Q: What is the target, and how does the starting design sit on it?

A: The target is a bacterial response regulator receiver protein, and the binder is a nanobody, numbered sequentially along its chain. All structures and outcomes here are computed, and none has been tested experimentally.

Target: MKKILLVDDSRFVRNTTKKLLIELGYDDSIIYEASTGEEAITIHEKERPDFIFLDLLMPGMGGEEALRQIREKDKDCYISILSSNFQKPVQERVLQSGANLFIEKNINAQKIKEVITAYDSTR

Starting design: QVQLVETGGGLVQAGGSLRLSCAASGNIFRIIGMGWFRQAPGKQRELVAAIIDGSSTEYADSVKGRFTISRDNTKGSVYLQMNSLKPEDTAVYYCAAFAESSEDGYQLYWGRGTQVTVSS

Predicted complex (target, then binder):
């Protein structure tokens, strides 16, 4: 992962995730941040990140619509959904829309490590 | 071991106030940020307020103007002053800390939670 996009409306969550990524060996990655779905689409178009951490529940354009729009333009980036909403229909829908991974959003190092392990297993 | 202990929860009438406290203990080299999250029955855990990188604050829109987060860096403690409480604020409130310890490096720690109940 050379270019990483963190999409979450909470600065605390983004800062925690960023620090954990650096601790897990991604200190050489360029880390972009977005606080809305609209911002995520803009940054994706400009920077074409290799990996996206995407929260579903955000004000305005939510993560599910951002996922759909990003996948219209990019089939290759790895997209991990981190969501507090773990209902099976939501999980199935976002995976069918082209998310690579669906993880229950839980702000801790174990969850971030699980996401990274899943990404590495596809390489 | 790093531990977070919340205090100050309880039952209060709508329009009332509560002050939550959280103390971090253990072999902590430094605390990067601290905050409060809450979880209502049947709901997902959500951010309420956080202090990041010393003094930068963040609030959920639903609590802006009513809640104030503050921190005592010398004690590794964080506080949440909750004013003008509403029944919608009823939840278990969790303290969180992103900290570096000698045993674990950087890690996000969670408290056990304190119940806040706001009656109408």

The nanobody lies against the target helix bearing Arg11, Phe12, Asn15, Thr16 and Lys19. Binder residues Phe37, Ala50, Ile52 and Leu108 gather around Phe12, while CDR2 forms hydrogen bonds at the start of the helix. Framework residues Gln44 and Trp110 reach neighbouring target loops. Each step edits the reference, the best design so far.

Q: In the binder's CDR2, Thr57 hydrogen-bonds through its backbone to target Arg11. What does Thr57Val do?

A: It ranks about the same, so the reference stays. Valine keeps the bond, which does not involve its side chain, suggesting that the threonine hydroxyl contributes little.

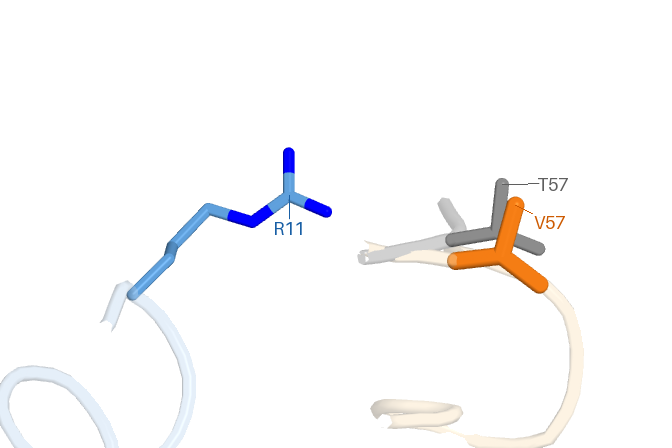
Thr57Val beside target Arg11, with the old side chain gray, the new one orange and target residues blue. Throughout, dashed lines are the polar contacts of just the one model drawn; only those that persist from model to model count as bonds in the text.

Q: Gly33 in CDR1 grazes target Phe12, and Ile52 in CDR2 rests against target Arg11, Phe12 and Asn15. What about Gly33Pro/Ile52Thr?

A: The pair is predicted to bind far worse, with no reliable placement on the target. Proline may strain the loop, or threonine may offer too little nonpolar surface; this step cannot separate them.

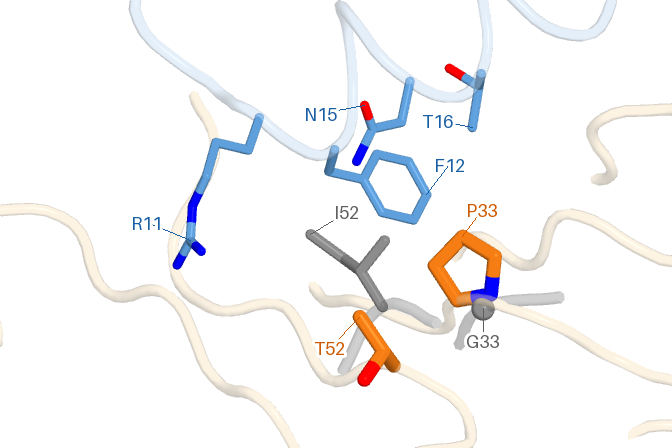
Gly33Pro/Ile52Thr with target Arg11, Phe12, Asn15 and Thr16.

Q: And Ile52Met, at that same spot against target Arg11, Phe12 and Asn15?

A: The ranking is essentially unchanged, and isoleucine stays. Methionine touches only Phe12, so flexible, nonpolar contact with that ring may be enough here.

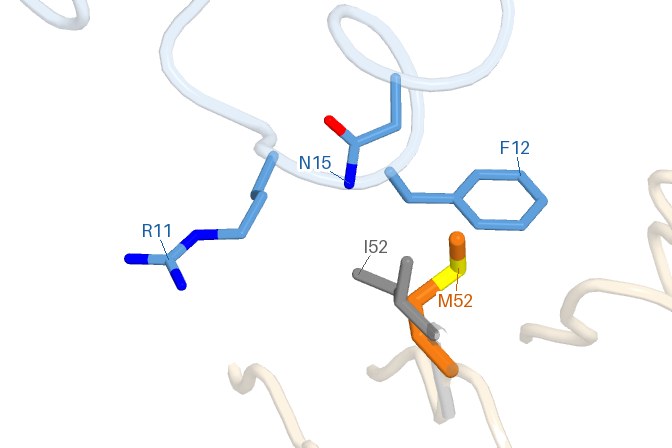
Ile52Met with target Arg11, Phe12 and Asn15.

Q: How does Ile52Trp fare against those target residues?

A: It ranks worse, and its position on the target is uncertain. The rigid indole is probably too bulky for a space that accepts isoleucine or methionine.

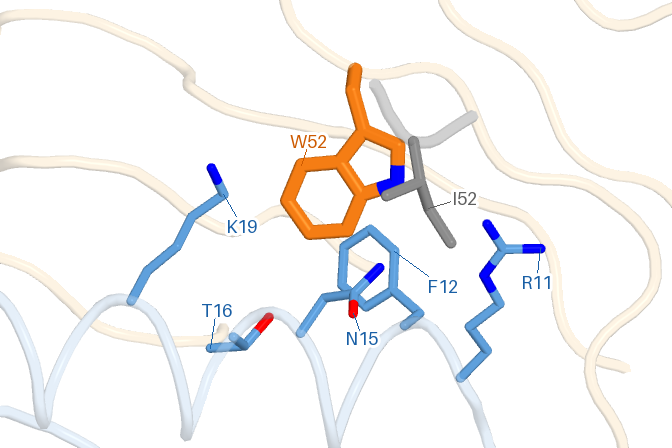
Ile52Trp with target Arg11, Phe12, Asn15, Thr16 and Lys19.

Q: Glu58 in CDR2 hydrogen-bonds to target Ser10 and to the backbone of Arg11 and Phe12. What happens with Glu58Gln?

A: Predicted binding is far worse, and no dependable pose emerges. Backbone NH groups at the start of a helix suit a negatively charged acceptor. Glutamine has nearly the same shape but is neutral, so the charge probably matters.

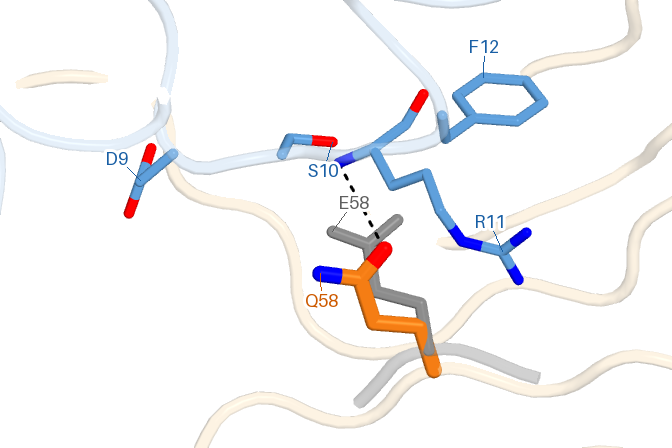
Glu58Gln with target Asp9, Ser10, Arg11 and Phe12.

Q: Binder Gly33 only brushes target Phe12. What comes of Gly33Asn?

A: This design is predicted to bind far better and becomes the reference. Asparagine lies against Phe12 and hydrogen-bonds to target Asn15 and Thr16, apparently filling a gap with an amide suited to its polar neighbours. Binder Ile32 also gains contact with target Lys19, while binder Asp53 forms a salt bridge to that lysine and a hydrogen bond to Asn15.

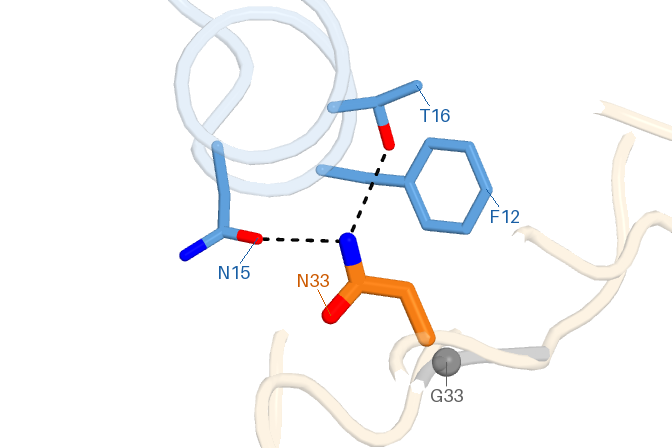
Gly33Asn with target Phe12, Asn15 and Thr16.

Q: Binder Thr57 has its backbone bond to target Arg11, and Tyr106 in CDR3 touches target Glu23. What about Thr57Leu/Tyr106Leu?

A: Together they rank better, and both are carried forward. Each leucine keeps its predecessor's contact, so the contacts explain neither the gain nor which edit supplies it.

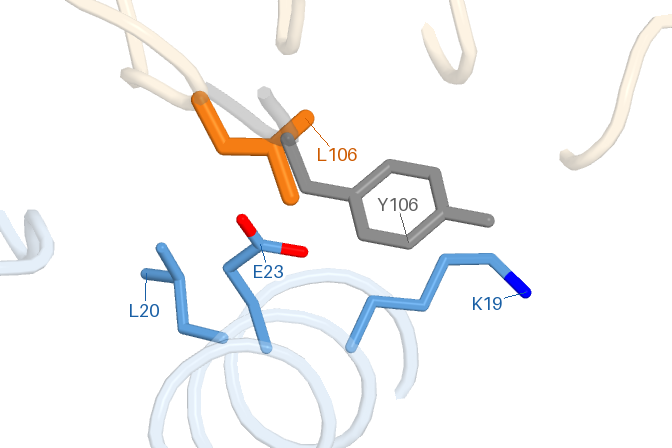
Tyr106Leu with target Lys19, Leu20 and Glu23.

Q: Binder Ile52 leans on target Arg11, Phe12 and Asn15, and binder Leu57 holds the backbone bond to Arg11. How does Ile52Asp/Leu57Glu do?

A: It ranks far worse. Glu57 keeps that bond, but Asp52 finds no lasting contact, and binder Asn33 and Asp53 lose their hydrogen bonds to the helix. A charge beside the Phe12 ring is a plausible cause, though the added glutamate may contribute.

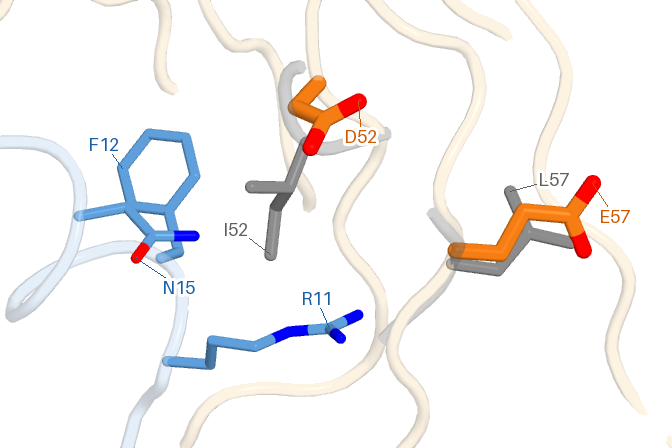
Ile52Asp/Leu57Glu with target Arg11, Phe12 and Asn15.

Q: Binder Ile52 and CDR3's Leu108 both contact target Phe12. What is the result of Ile52Tyr/Leu108Thr?

A: The variant is predicted to bind far worse. Tyrosine touches Phe12 and Asn15 but not Arg11, threonine makes only glancing contacts, and binder residues 33, 53 and 57 each lose a hydrogen bond. The ring may displace CDR2, while the shorter threonine may leave a gap.

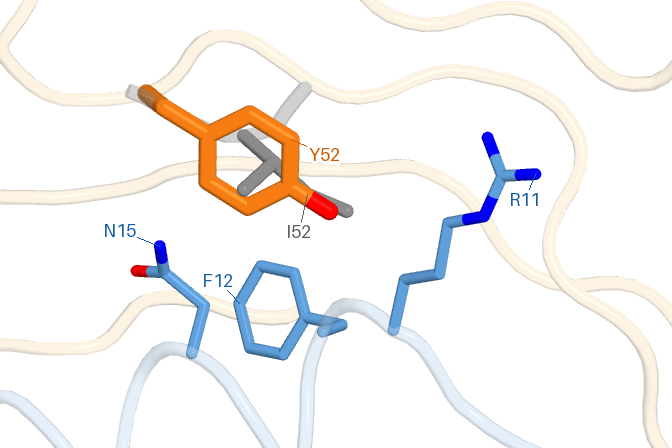
Ile52Tyr with target Arg11, Phe12 and Asn15.

Q: In CDR3, Phe98 covers target Thr16, Lys19 and Leu20, and Leu108 meets target Phe12. What about Phe98Leu/Leu108Asn?

A: This pair ranks better and becomes the reference. Leu98 keeps the same partners. Binder Asn108 trades Phe12 for target Thr16 and Asn108, and hydrogen-bonds to the backbone of target Ile107. Binder Leu106 now reaches target Lys19 and Leu20, and binder Gln107 bonds to the backbone of target Ala109. CDR3 seems to settle more snugly, though neither edit can take sole credit.

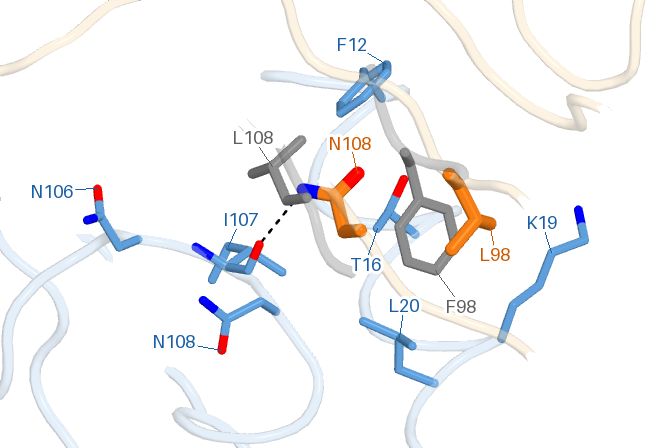
Phe98Leu/Leu108Asn with target Phe12, Thr16, Lys19, Leu20, Ile107 and Asn108.

Q: Ile32 in CDR1 touches target Lys19, and binder Asn108 bonds to target Ile107. What does Ile32Tyr/Asn108Leu give?

A: It is predicted to bind worse. Tyrosine still touches Lys19, and leucine regains target Phe12, but both position 108 and binder Trp110 lose their hydrogen bonds to the Ile107 backbone. That hints at the amide's value, although tyrosine could share the blame.

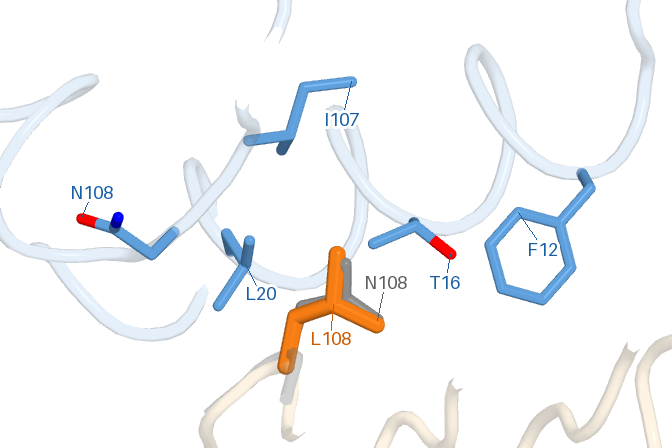
Asn108Leu with target Phe12, Thr16, Leu20, Ile107 and Asn108.

Q: Gly35 in CDR1 skims target Phe12, which binder Ile52 contacts along with Arg11 and Asn15. And Gly35Arg/Ile52Leu?

A: The design ranks far worse and has no trustworthy pose. A long, charged arginine probably crowds the space around Phe12, though leucine's different branching may also matter.

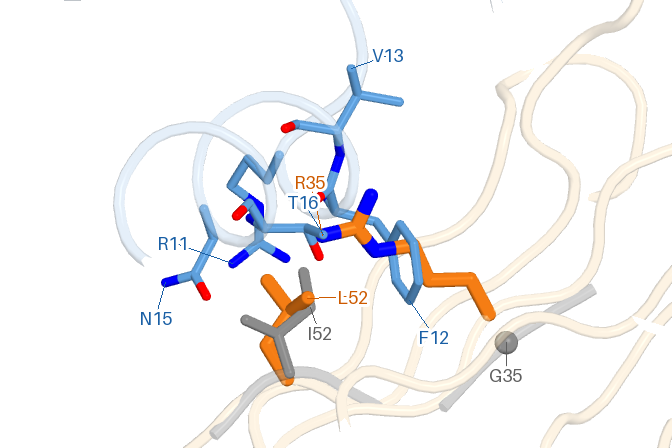
Gly35Arg/Ile52Leu laid onto the earlier pose, with target Arg11, Phe12, Val13, Asn15 and Thr16.

Q: In CDR2, Ala50 touches target Phe12, and Glu58 bonds to the backbone of Arg11 and Phe12. What follows from Ala50Leu/Glu58Ile?

A: Predicted binding is far worse, with no clear docking position. Isoleucine cannot accept those hydrogen bonds, and leucine may be too large beside the ring; either could be responsible.

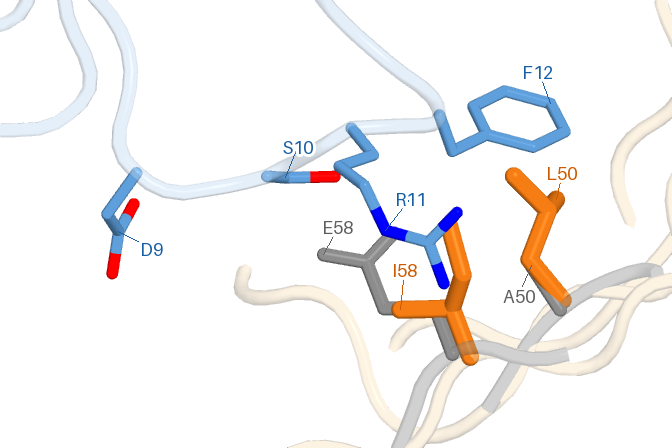
Ala50Leu/Glu58Ile laid onto the earlier pose, with target Asp9, Ser10, Arg11 and Phe12.

Q: Binder Glu58 also lies against target Ser10 and Arg11. How about Glu58Tyr alone?

A: It ranks far worse, and the complex is again uncertain. Like glutamine and isoleucine, tyrosine is uncharged, which supports the idea that this end of the helix prefers a carboxylate.

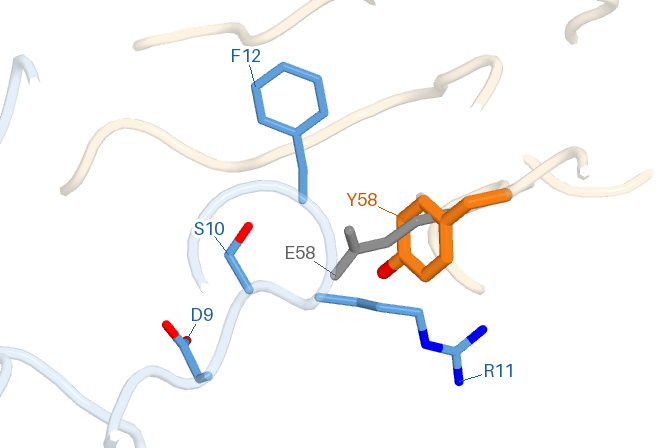
Glu58Tyr with target Asp9, Ser10, Arg11 and Phe12.

Q: Binder Gly35 sits just within reach of target Phe12, and Ser56 in CDR2 hydrogen-bonds to target Arg11. What of Gly35Asn/Ser56Asn?

A: The pair is predicted to bind far worse and cannot be placed with confidence. Asparagine may intrude on Phe12's space at position 35, or disturb the Arg11 bond at 56.

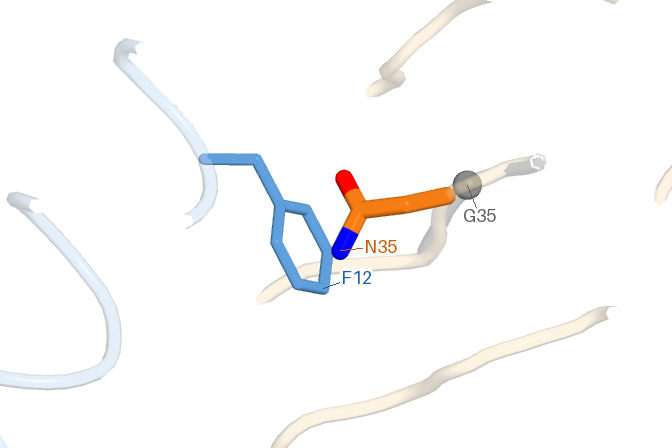
Gly35Asn laid onto the earlier pose, with target Phe12.

Q: With binder Gly35 near target Phe12 and binder Leu57 bonded to target Arg11, how does Gly35Leu/Leu57Val fare?

A: Far worse is how it ranks, without a reliable pose. Valine was tolerated at 57 in the starting design, so suspicion falls on position 35. Charged, polar and nonpolar replacements there all accompany large losses, suggesting a lack of room.

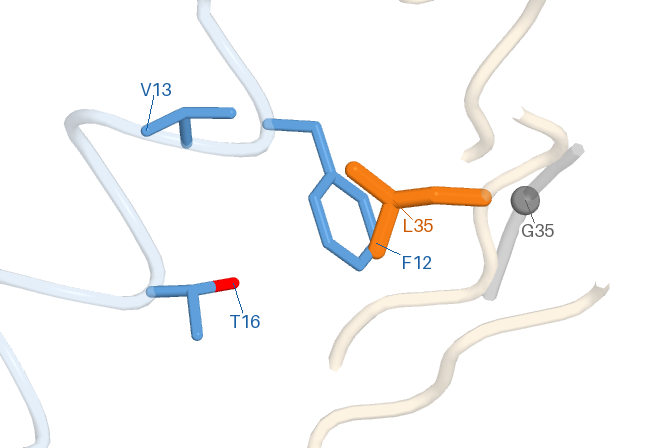
Gly35Leu laid onto the earlier pose, with target Phe12, Val13 and Thr16.

Q: Binder Leu106 spans target Lys19, Leu20 and Glu23, and binder Asn108 bonds to target Ile107. What does Leu106Gly/Asn108Leu do?

A: It is predicted to bind far worse. Glycine only grazes Leu20 and Glu23. Leucine touches target Phe12, Thr16 and Ile107 without the hydrogen bond, and binder Gln107 loses its bond to target Ala109. CDR3 probably suffers from losing both nonpolar cover and polar anchors.

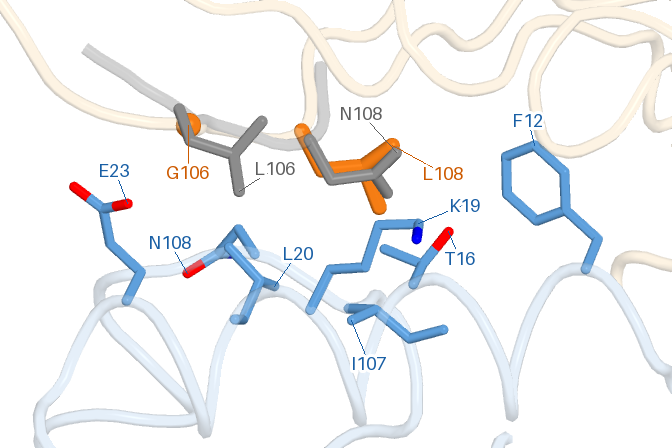
Leu106Gly/Asn108Leu with target Phe12, Thr16, Lys19, Leu20, Glu23 and Ile107.

Q: Asp53 in CDR2 bonds to target Asn15 and pairs with Lys19, while Ala96 in CDR3 touches target Phe12. What about Asp53Ser/Ala96Tyr?

A: It ranks worse. Tyrosine reaches target Phe12, Thr16 and Ile107, and bonds to the Ile107 backbone, but serine scarcely meets Asn15 or Lys19. The lost salt bridge and hydrogen bond may outweigh the new contacts, or the ring may crowd the interface.

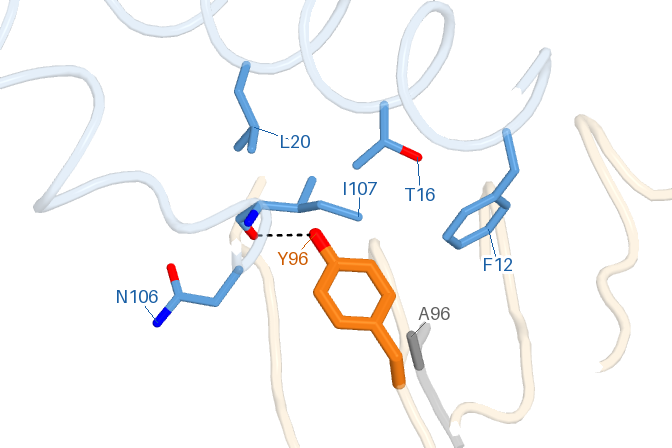
Ala96Tyr with target Phe12, Thr16, Leu20, Asn106 and Ile107.

Q: Which design is best overall?

A: The one carrying Gly33Asn/Thr57Leu/Phe98Leu/Tyr106Leu/Leu108Asn. It is predicted to bind far better than the start, with a confidently modelled interface.

Final design: QVQLVETGGGLVQAGGSLRLSCAASGNIFRIINMGWFRQAPGKQRELVAAIIDGSSLEYADSVKGRFTISRDNTKGSVYLQMNSLKPEDTAVYYCAALAESSEDGLQNYWGRGTQVTVSS

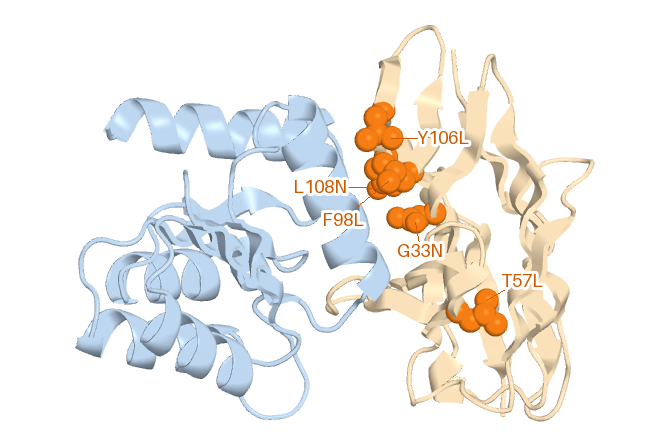
The final complex, with the target pale blue, the binder pale orange and side chains that differ from the start as orange spheres.

Q: What does this target want from a binder?

A: The predictions favor a close-fitting pocket around target Phe12, lined by binder Phe37, small residues at 35, 50 and 96, and a medium nonpolar side chain at 52. Around it they favor matched polar groups: binder Glu58 at the start of the helix, Asn33 against target Asn15 and Thr16, and Asp53 opposite target Lys19. In CDR3, they favor leucines at 98 and 106 over target Lys19 and Leu20, with asparagine at 108 bonding to the backbone of target Ile107.

The evidence is firmest for binder Asn33 and Glu58 and against tryptophan at 52, since single edits isolate them. Paired edits also caution against enlarging Gly35, putting charge at 52 or stripping the side chain from 106. Above all, the predictions argue against giving up the negative charge at 58 or crowding target Phe12.